The starting design was an 85-residue minibinder that laid two helices against the strands of its target, the chaperone NapD. Every structure and every change in binding described here was computed, and none was measured.

Target sequence: MLKKYTVTPMEQAQEWHVCGLVVQCNPQKIAKIKTALLSVPHTEIPAEDVAMGKLVVVMQSHDQHILLEQMEQARDIDGVITVSLVYHQQDDGNN

Starting binder sequence: SNLVENIVKLFITEQKILMKLGEKKRREELAKLADSLALLITMFGVDPDDFEKAFEKLLDMVPKGERKEAKKVVRRVRKVAKELQ

On the binder's first helix, N6 rested against target A47 and L10 against target P46. E14 lay against target Y87 and Q89 and hydrogen-bonded to both, while L18 also met target Q89. On the second helix, S36 sat against target V86 and hydrogen-bonded to its backbone, and L40 touched target V56. M43 contacted target V22 and made a hydrogen bond from its own backbone to target K54. F44 nestled among target V22, D49, K54, L55 and V56. Each mutant was built on the best design so far, called the parent, and residues belong to the binder unless marked as the target's.

L33G was evaluated for its effect on binding, and the prediction was unfavorable. L33, on the second helix, had only grazed target Q89, yet the mutant could not be placed reliably on the target. Glycine favors a helix much less than leucine does, so the cost may have been to the binder's own structure.

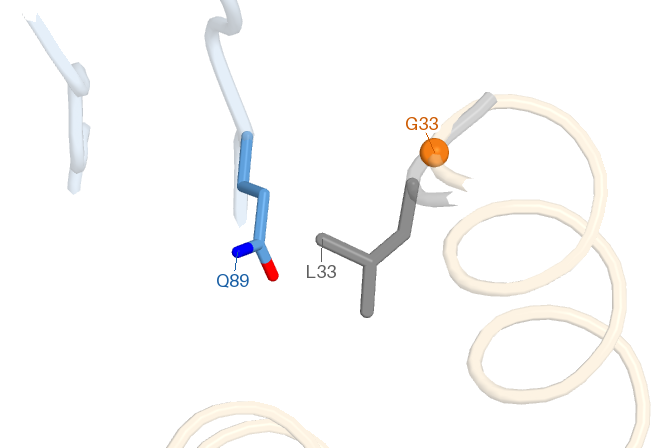
L33G is laid onto the parent's pose near target Q89, with the old side chain gray, the new one orange and target residues blue. The close-ups each come from a single predicted structure, whose polar contacts are dashed; only those that persist from model to model count as bonds in the text.

Carrying T42I, the binder was predicted to bind less well than the parent. T42 had no lasting contact with the target, and the isoleucine mutant had no dependable binding position. The contacts did not explain this loss.

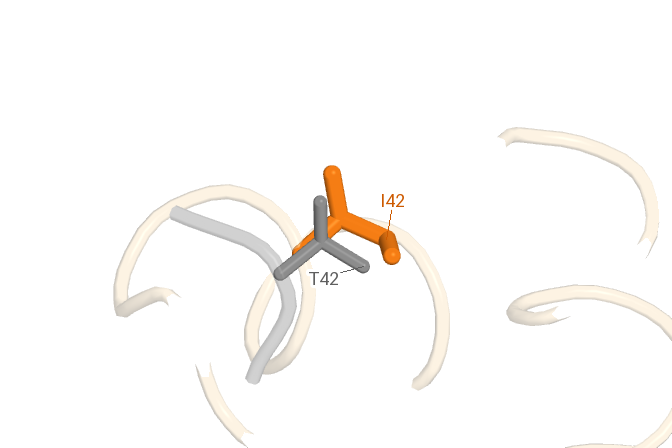
T42I is shown with no target residue close enough to be drawn.

What L3K did to predicted binding was weaken it. L3, early in the first helix, had brushed target A47, E48 and D49. A lysine might seem suited to those two acidic side chains, but the modelled complex became uncertain. Nearby opposite charges were apparently not enough to make up for the leucine.

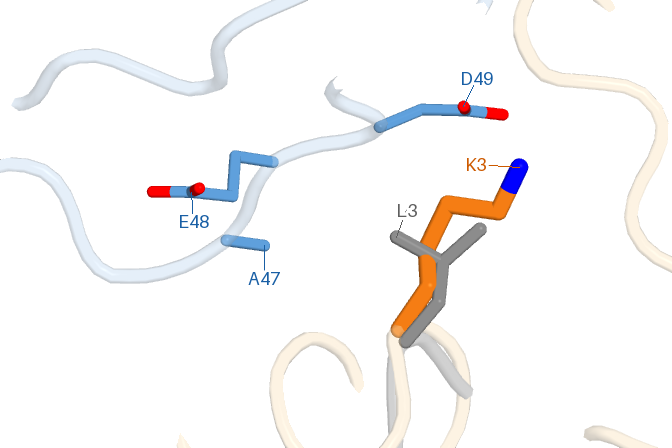
L3K is laid onto the parent's pose beside target A47, E48 and D49.

Engineered into the parent, I17R greatly tightened predicted binding. I17, on the first helix, had made no consistent contact, whereas arginine lay against V18 on a target strand. Its longer side chain probably reached a surface that isoleucine could not, while leaving the charged tip exposed. This mutant became the parent.

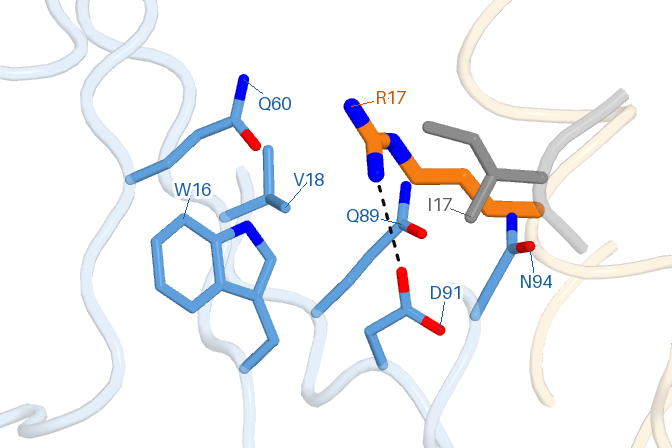
I17R is shown with target W16, V18, Q60, Q89, D91 and N94.

Where E14A and M43A were made together, predicted affinity fell steeply. In the parent, E14 touched target Y87 and Q89 and hydrogen-bonded to the latter, while M43 covered target V22 and bonded through its backbone to target K54. With both shortened, no reliable complex emerged. Each helix had lost a contacting side chain, so neither replacement could be blamed alone.

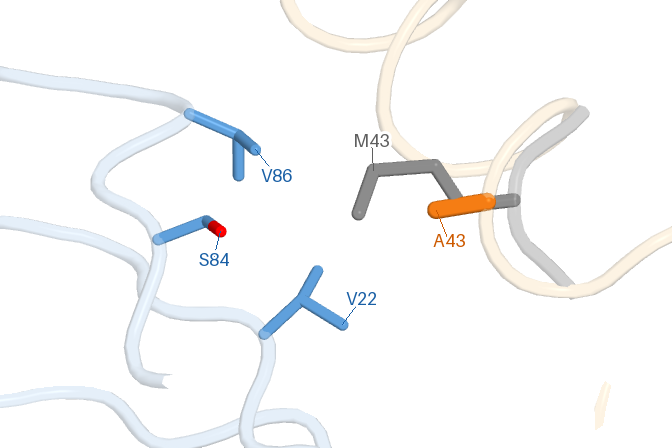
M43A is shown with target V22, S84 and V86.

S36M was assessed next, and the computed verdict was strongly unfavorable. S36 fitted against target V86 and Y87 and hydrogen-bonded to the backbone of that valine. Methionine is longer and has no hydroxyl, and either difference could explain why the mutant found no convincing fit.

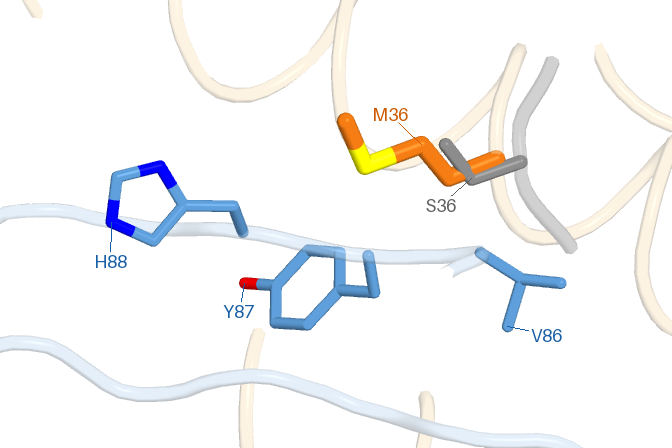
S36M is shown with target V86, Y87 and H88.

With F44K, the binder was severely impaired in predicted binding. The ring of F44 had lain among target V22, D49, K54, L55 and V56, and the lysine mutant could not be positioned with confidence. Although target D49 offered an opposite charge, this largely nonpolar patch probably suited a broad ring much better than a charged chain.

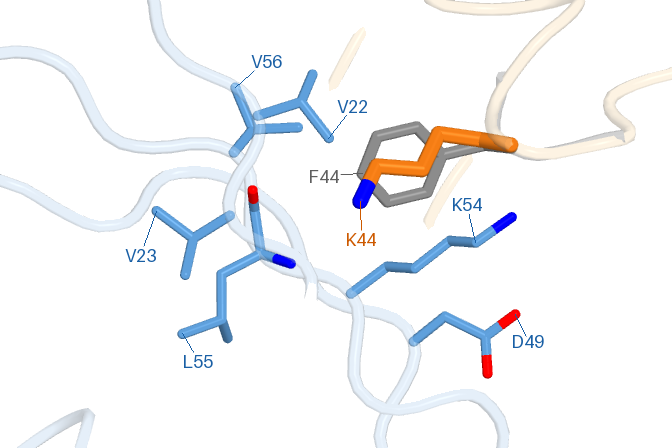
F44K is laid onto the parent's pose among target V22, V23, D49, K54, L55 and V56.

The modelled effect of S36F was to weaken binding sharply. Phenylalanine could not supply the serine's side-chain hydrogen bond to the backbone of target V86, and the binder's placement became uncertain. A rigid ring was probably too large where the helix came so close to the strand.

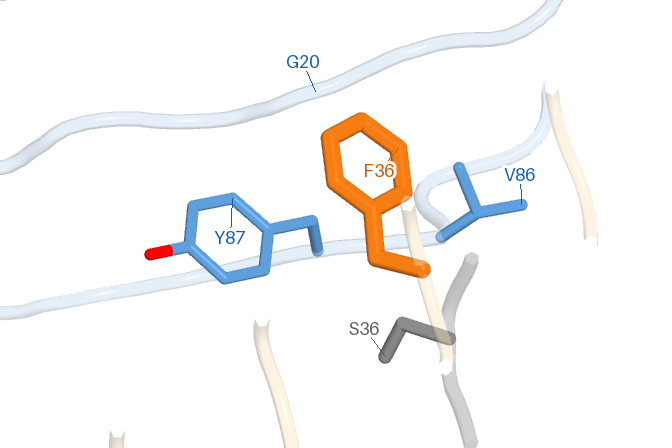
S36F is shown with target G20, V86 and Y87.

Introduced together, K20M and S36F greatly loosened predicted binding. K20, in the loop after the first helix, had no steady partner on the target, while S36 had engaged target V86 and Y87. Again no trustworthy complex formed. S36F had been very costly by itself, and K20M did not rescue it.

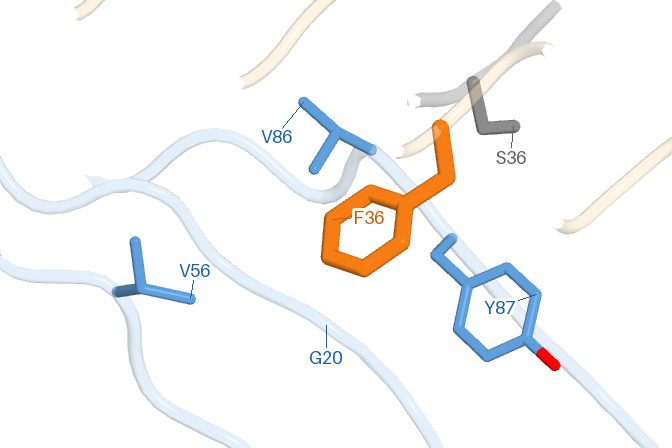
S36F in the double mutant is shown with target G20, V56, V86 and Y87.

Where N6S and E14A were combined, predicted affinity slipped. S6 kept the contact with target A47, but A14 gave up the glutamate's contacts with target Y87 and Q89, including the hydrogen bond. Elsewhere, L33 gained contact with target Y87 and L39 with target V86, while R17 stopped packing against target V18 and S36 against target V86. The interface seemed to have shifted. Losing the glutamate was a plausible cause, though neither replacement was tested alone.

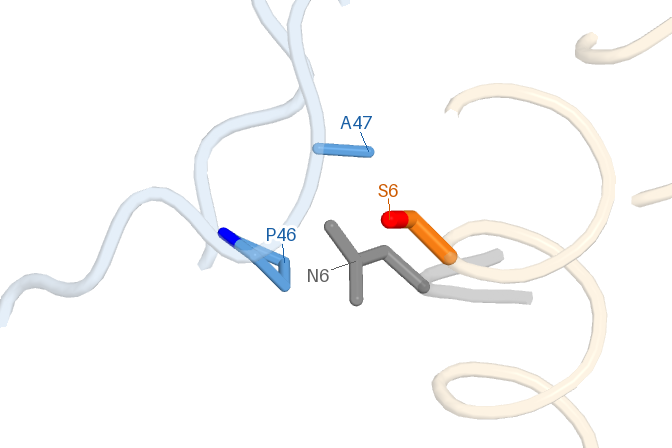
N6S is shown with target P46 and A47.

S36D was evaluated, and the prediction was strongly unfavorable. The serine's contacts with target V86 and Y87 gave way to an uncertain arrangement. Aspartate is fairly small, so bulk was probably not the only issue at this position. Its charged carboxylate cannot donate a hydrogen bond as a hydroxyl can, and it is costly to bury.

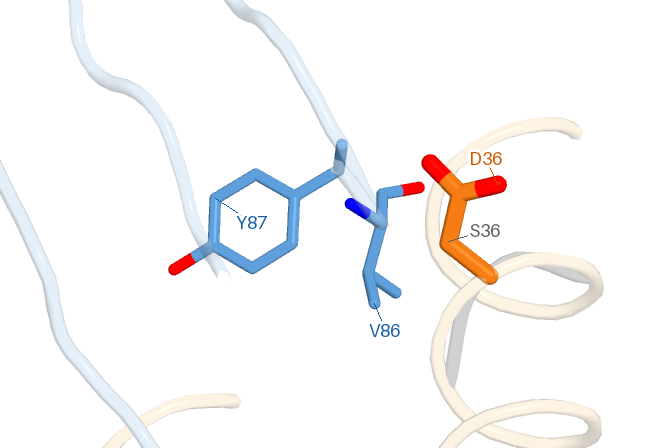
S36D is laid onto the parent's pose beside target V86 and Y87.

Carrying S36Y, the binder was expected to bind far more weakly than the parent. It had no well-defined position on the target. Tyrosine does have a hydroxyl, but at the far end of a ring, where it presumably could not reproduce the serine's short link to the backbone of target V86.

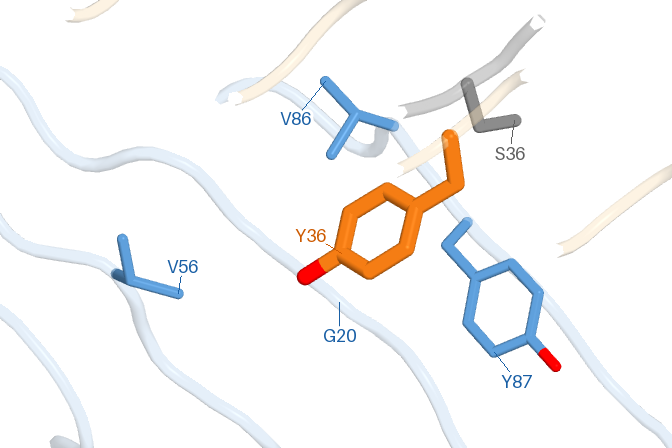
S36Y is shown with target G20, V56, V86 and Y87.

What L21Y and L40Q together did to computed binding was weaken it greatly. The loop residue L21 had no regular target contact, whereas L40 bridged target V56 and V86, and the mutant could not be seated reliably. A polar amide facing two valines was the likelier problem, but a contribution from L21Y could not be excluded.

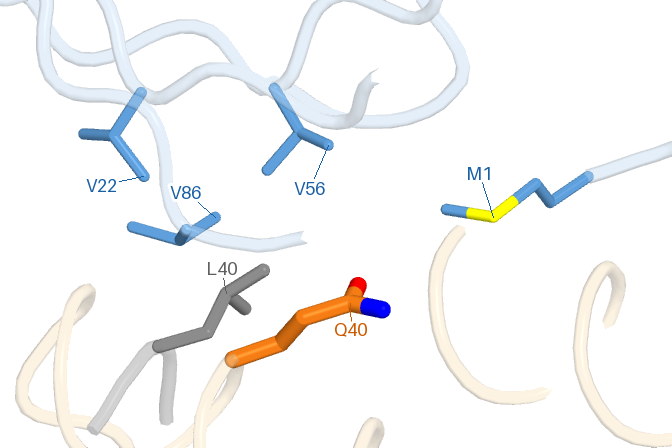
L40Q is shown with target M1, V22, V56 and V86.

Built into the parent, L33F loosened predicted binding severely. Leucine had only skimmed target Q89, and phenylalanine left the complex poorly defined. That faint contact explained little, but losses with both glycine and a larger ring suggested that leucine suited the binder's own packing.

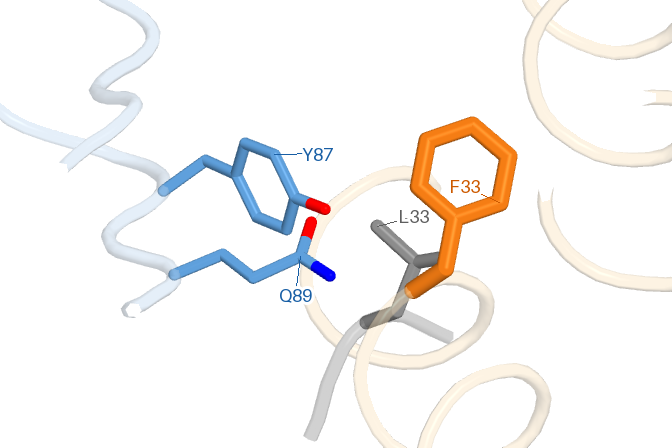
L33F is shown with target Y87 and Q89.

Where R17K was made, computed affinity declined. Arginine had rested against target V18, but lysine only brushed target V18, Q60 and Q89, and S36 also lost its packing against target V86. Since the positive charge was kept, arginine's advantage probably lay in its reach or its broad, flat tip.

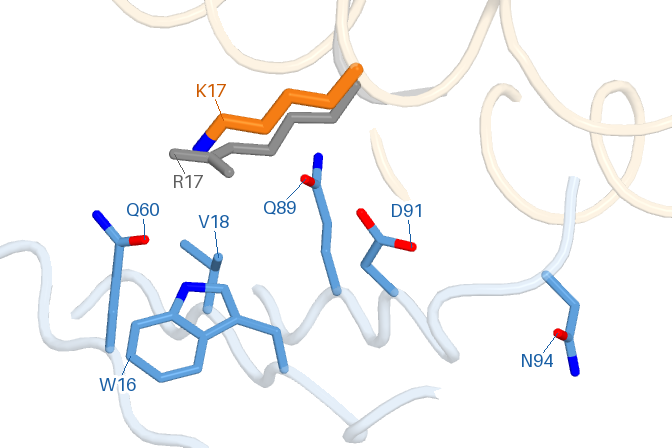
R17K is shown with target W16, V18, Q60, Q89, D91 and N94.

L39R was examined for its effect on binding, and the prediction was favorable. L39, on the second helix, had made no persistent contact, whereas arginine hydrogen-bonded to the backbone of target V86. A long donor side chain apparently added a tie to the same strand residue that S36 engaged. This mutant, carrying I17R and L39R, became the parent.

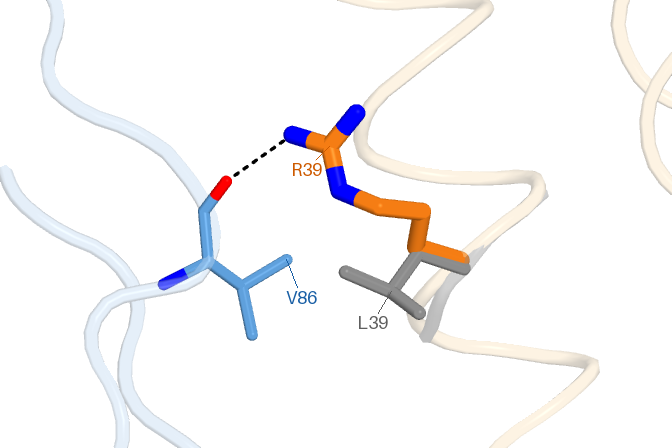
L39R is shown with target V86.

Carrying K20R and L37F, the binder was greatly improved in predicted binding. In this parent K20 lay against target N95, which R20 only grazed. L37 had lacked a steady contact, but F37 settled against target Y87. L10 also gained contact with target V58, while E14 stopped packing against target Q89. The meeting of two aromatic rings was a plausible source of the gain, although the replacements were not made separately. Both were carried into the new parent.

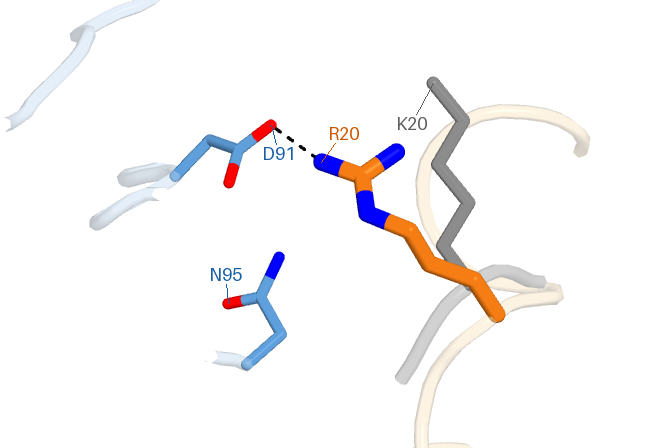
K20R is shown with target D91 and N95.

The predicted effect of N6Y was to weaken binding sharply. Tyrosine touched target A47 just as asparagine had, and E14 even gained a hydrogen bond to target Q89. The contacts therefore did not account for the loss.

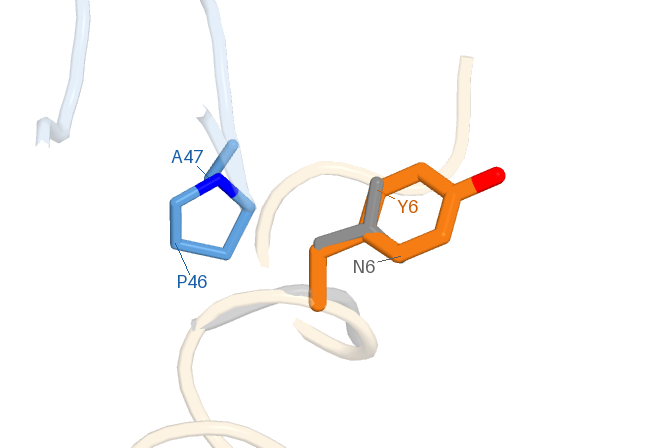
N6Y is shown with target P46 and A47.

Engineered into the parent, F37N greatly loosened modelled binding. The contact with target Y87 disappeared, and asparagine made no stable one in its place. This supported the value of a large nonpolar side chain here, though it did not show how much of the earlier gain had come from L37F.

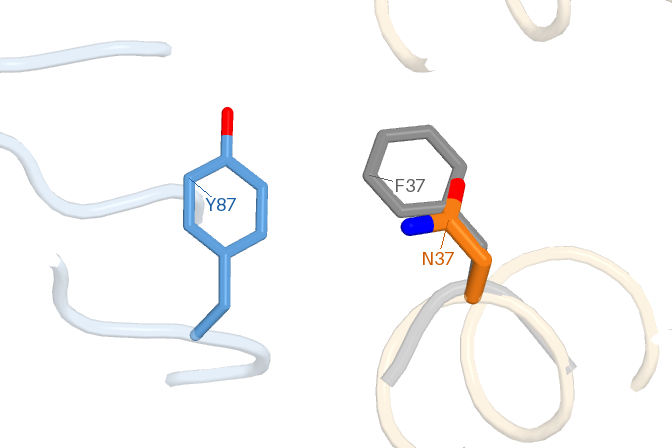
F37N is shown with target Y87.

The best design overall carried I17R, K20R, L37F and L39R. It was predicted to bind far better than the starting design, and its interface was modelled with confidence.

Final binder sequence: SNLVENIVKLFITEQKRLMRLGEKKRREELAKLADSFARLITMFGVDPDDFEKAFEKLLDMVPKGERKEAKKVVRRVRKVAKELQ

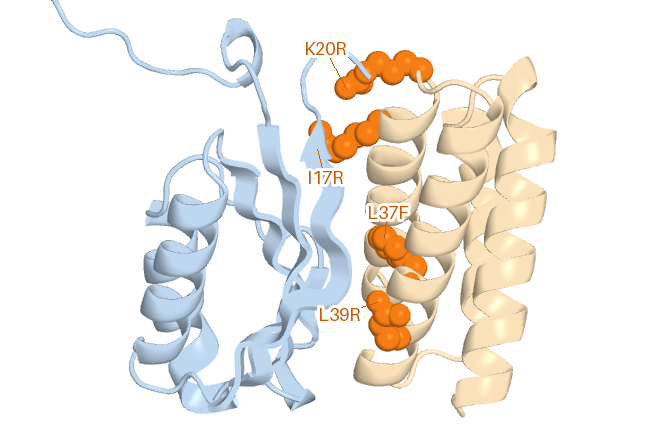
The final complex is shown with the target pale blue, the binder pale orange and the side chains that differ from the start as orange spheres.

Against NapD, the predictions favored a second helix that presented nonpolar side chains to the target's strands: an aromatic F44 in the patch around target V22 and V56, and an aromatic F37 against target Y87. L40 and M43 covered neighboring target valines, though both were changed only in double mutants. Alongside these, the predictions favored hydrogen bonds to the backbone of target V86, from a small serine at position 36 and a long arginine at position 39. On the first helix they preferred arginine to isoleucine or lysine at position 17, facing target V18. The best design also kept N6 against target A47, L10 against target P46 and V58, and E14 hydrogen-bonded to target Y87, while the separate value of R20 remained unknown.

The predictions disfavored bulk or negative charge at position 36, lysine at 44, asparagine at 37 and tyrosine at 6, as well as both double mutants that removed E14. They also argued against treating a residue as free to change because it made little contact with the target, since every replacement tried at L3, L33 and T42 lowered predicted binding.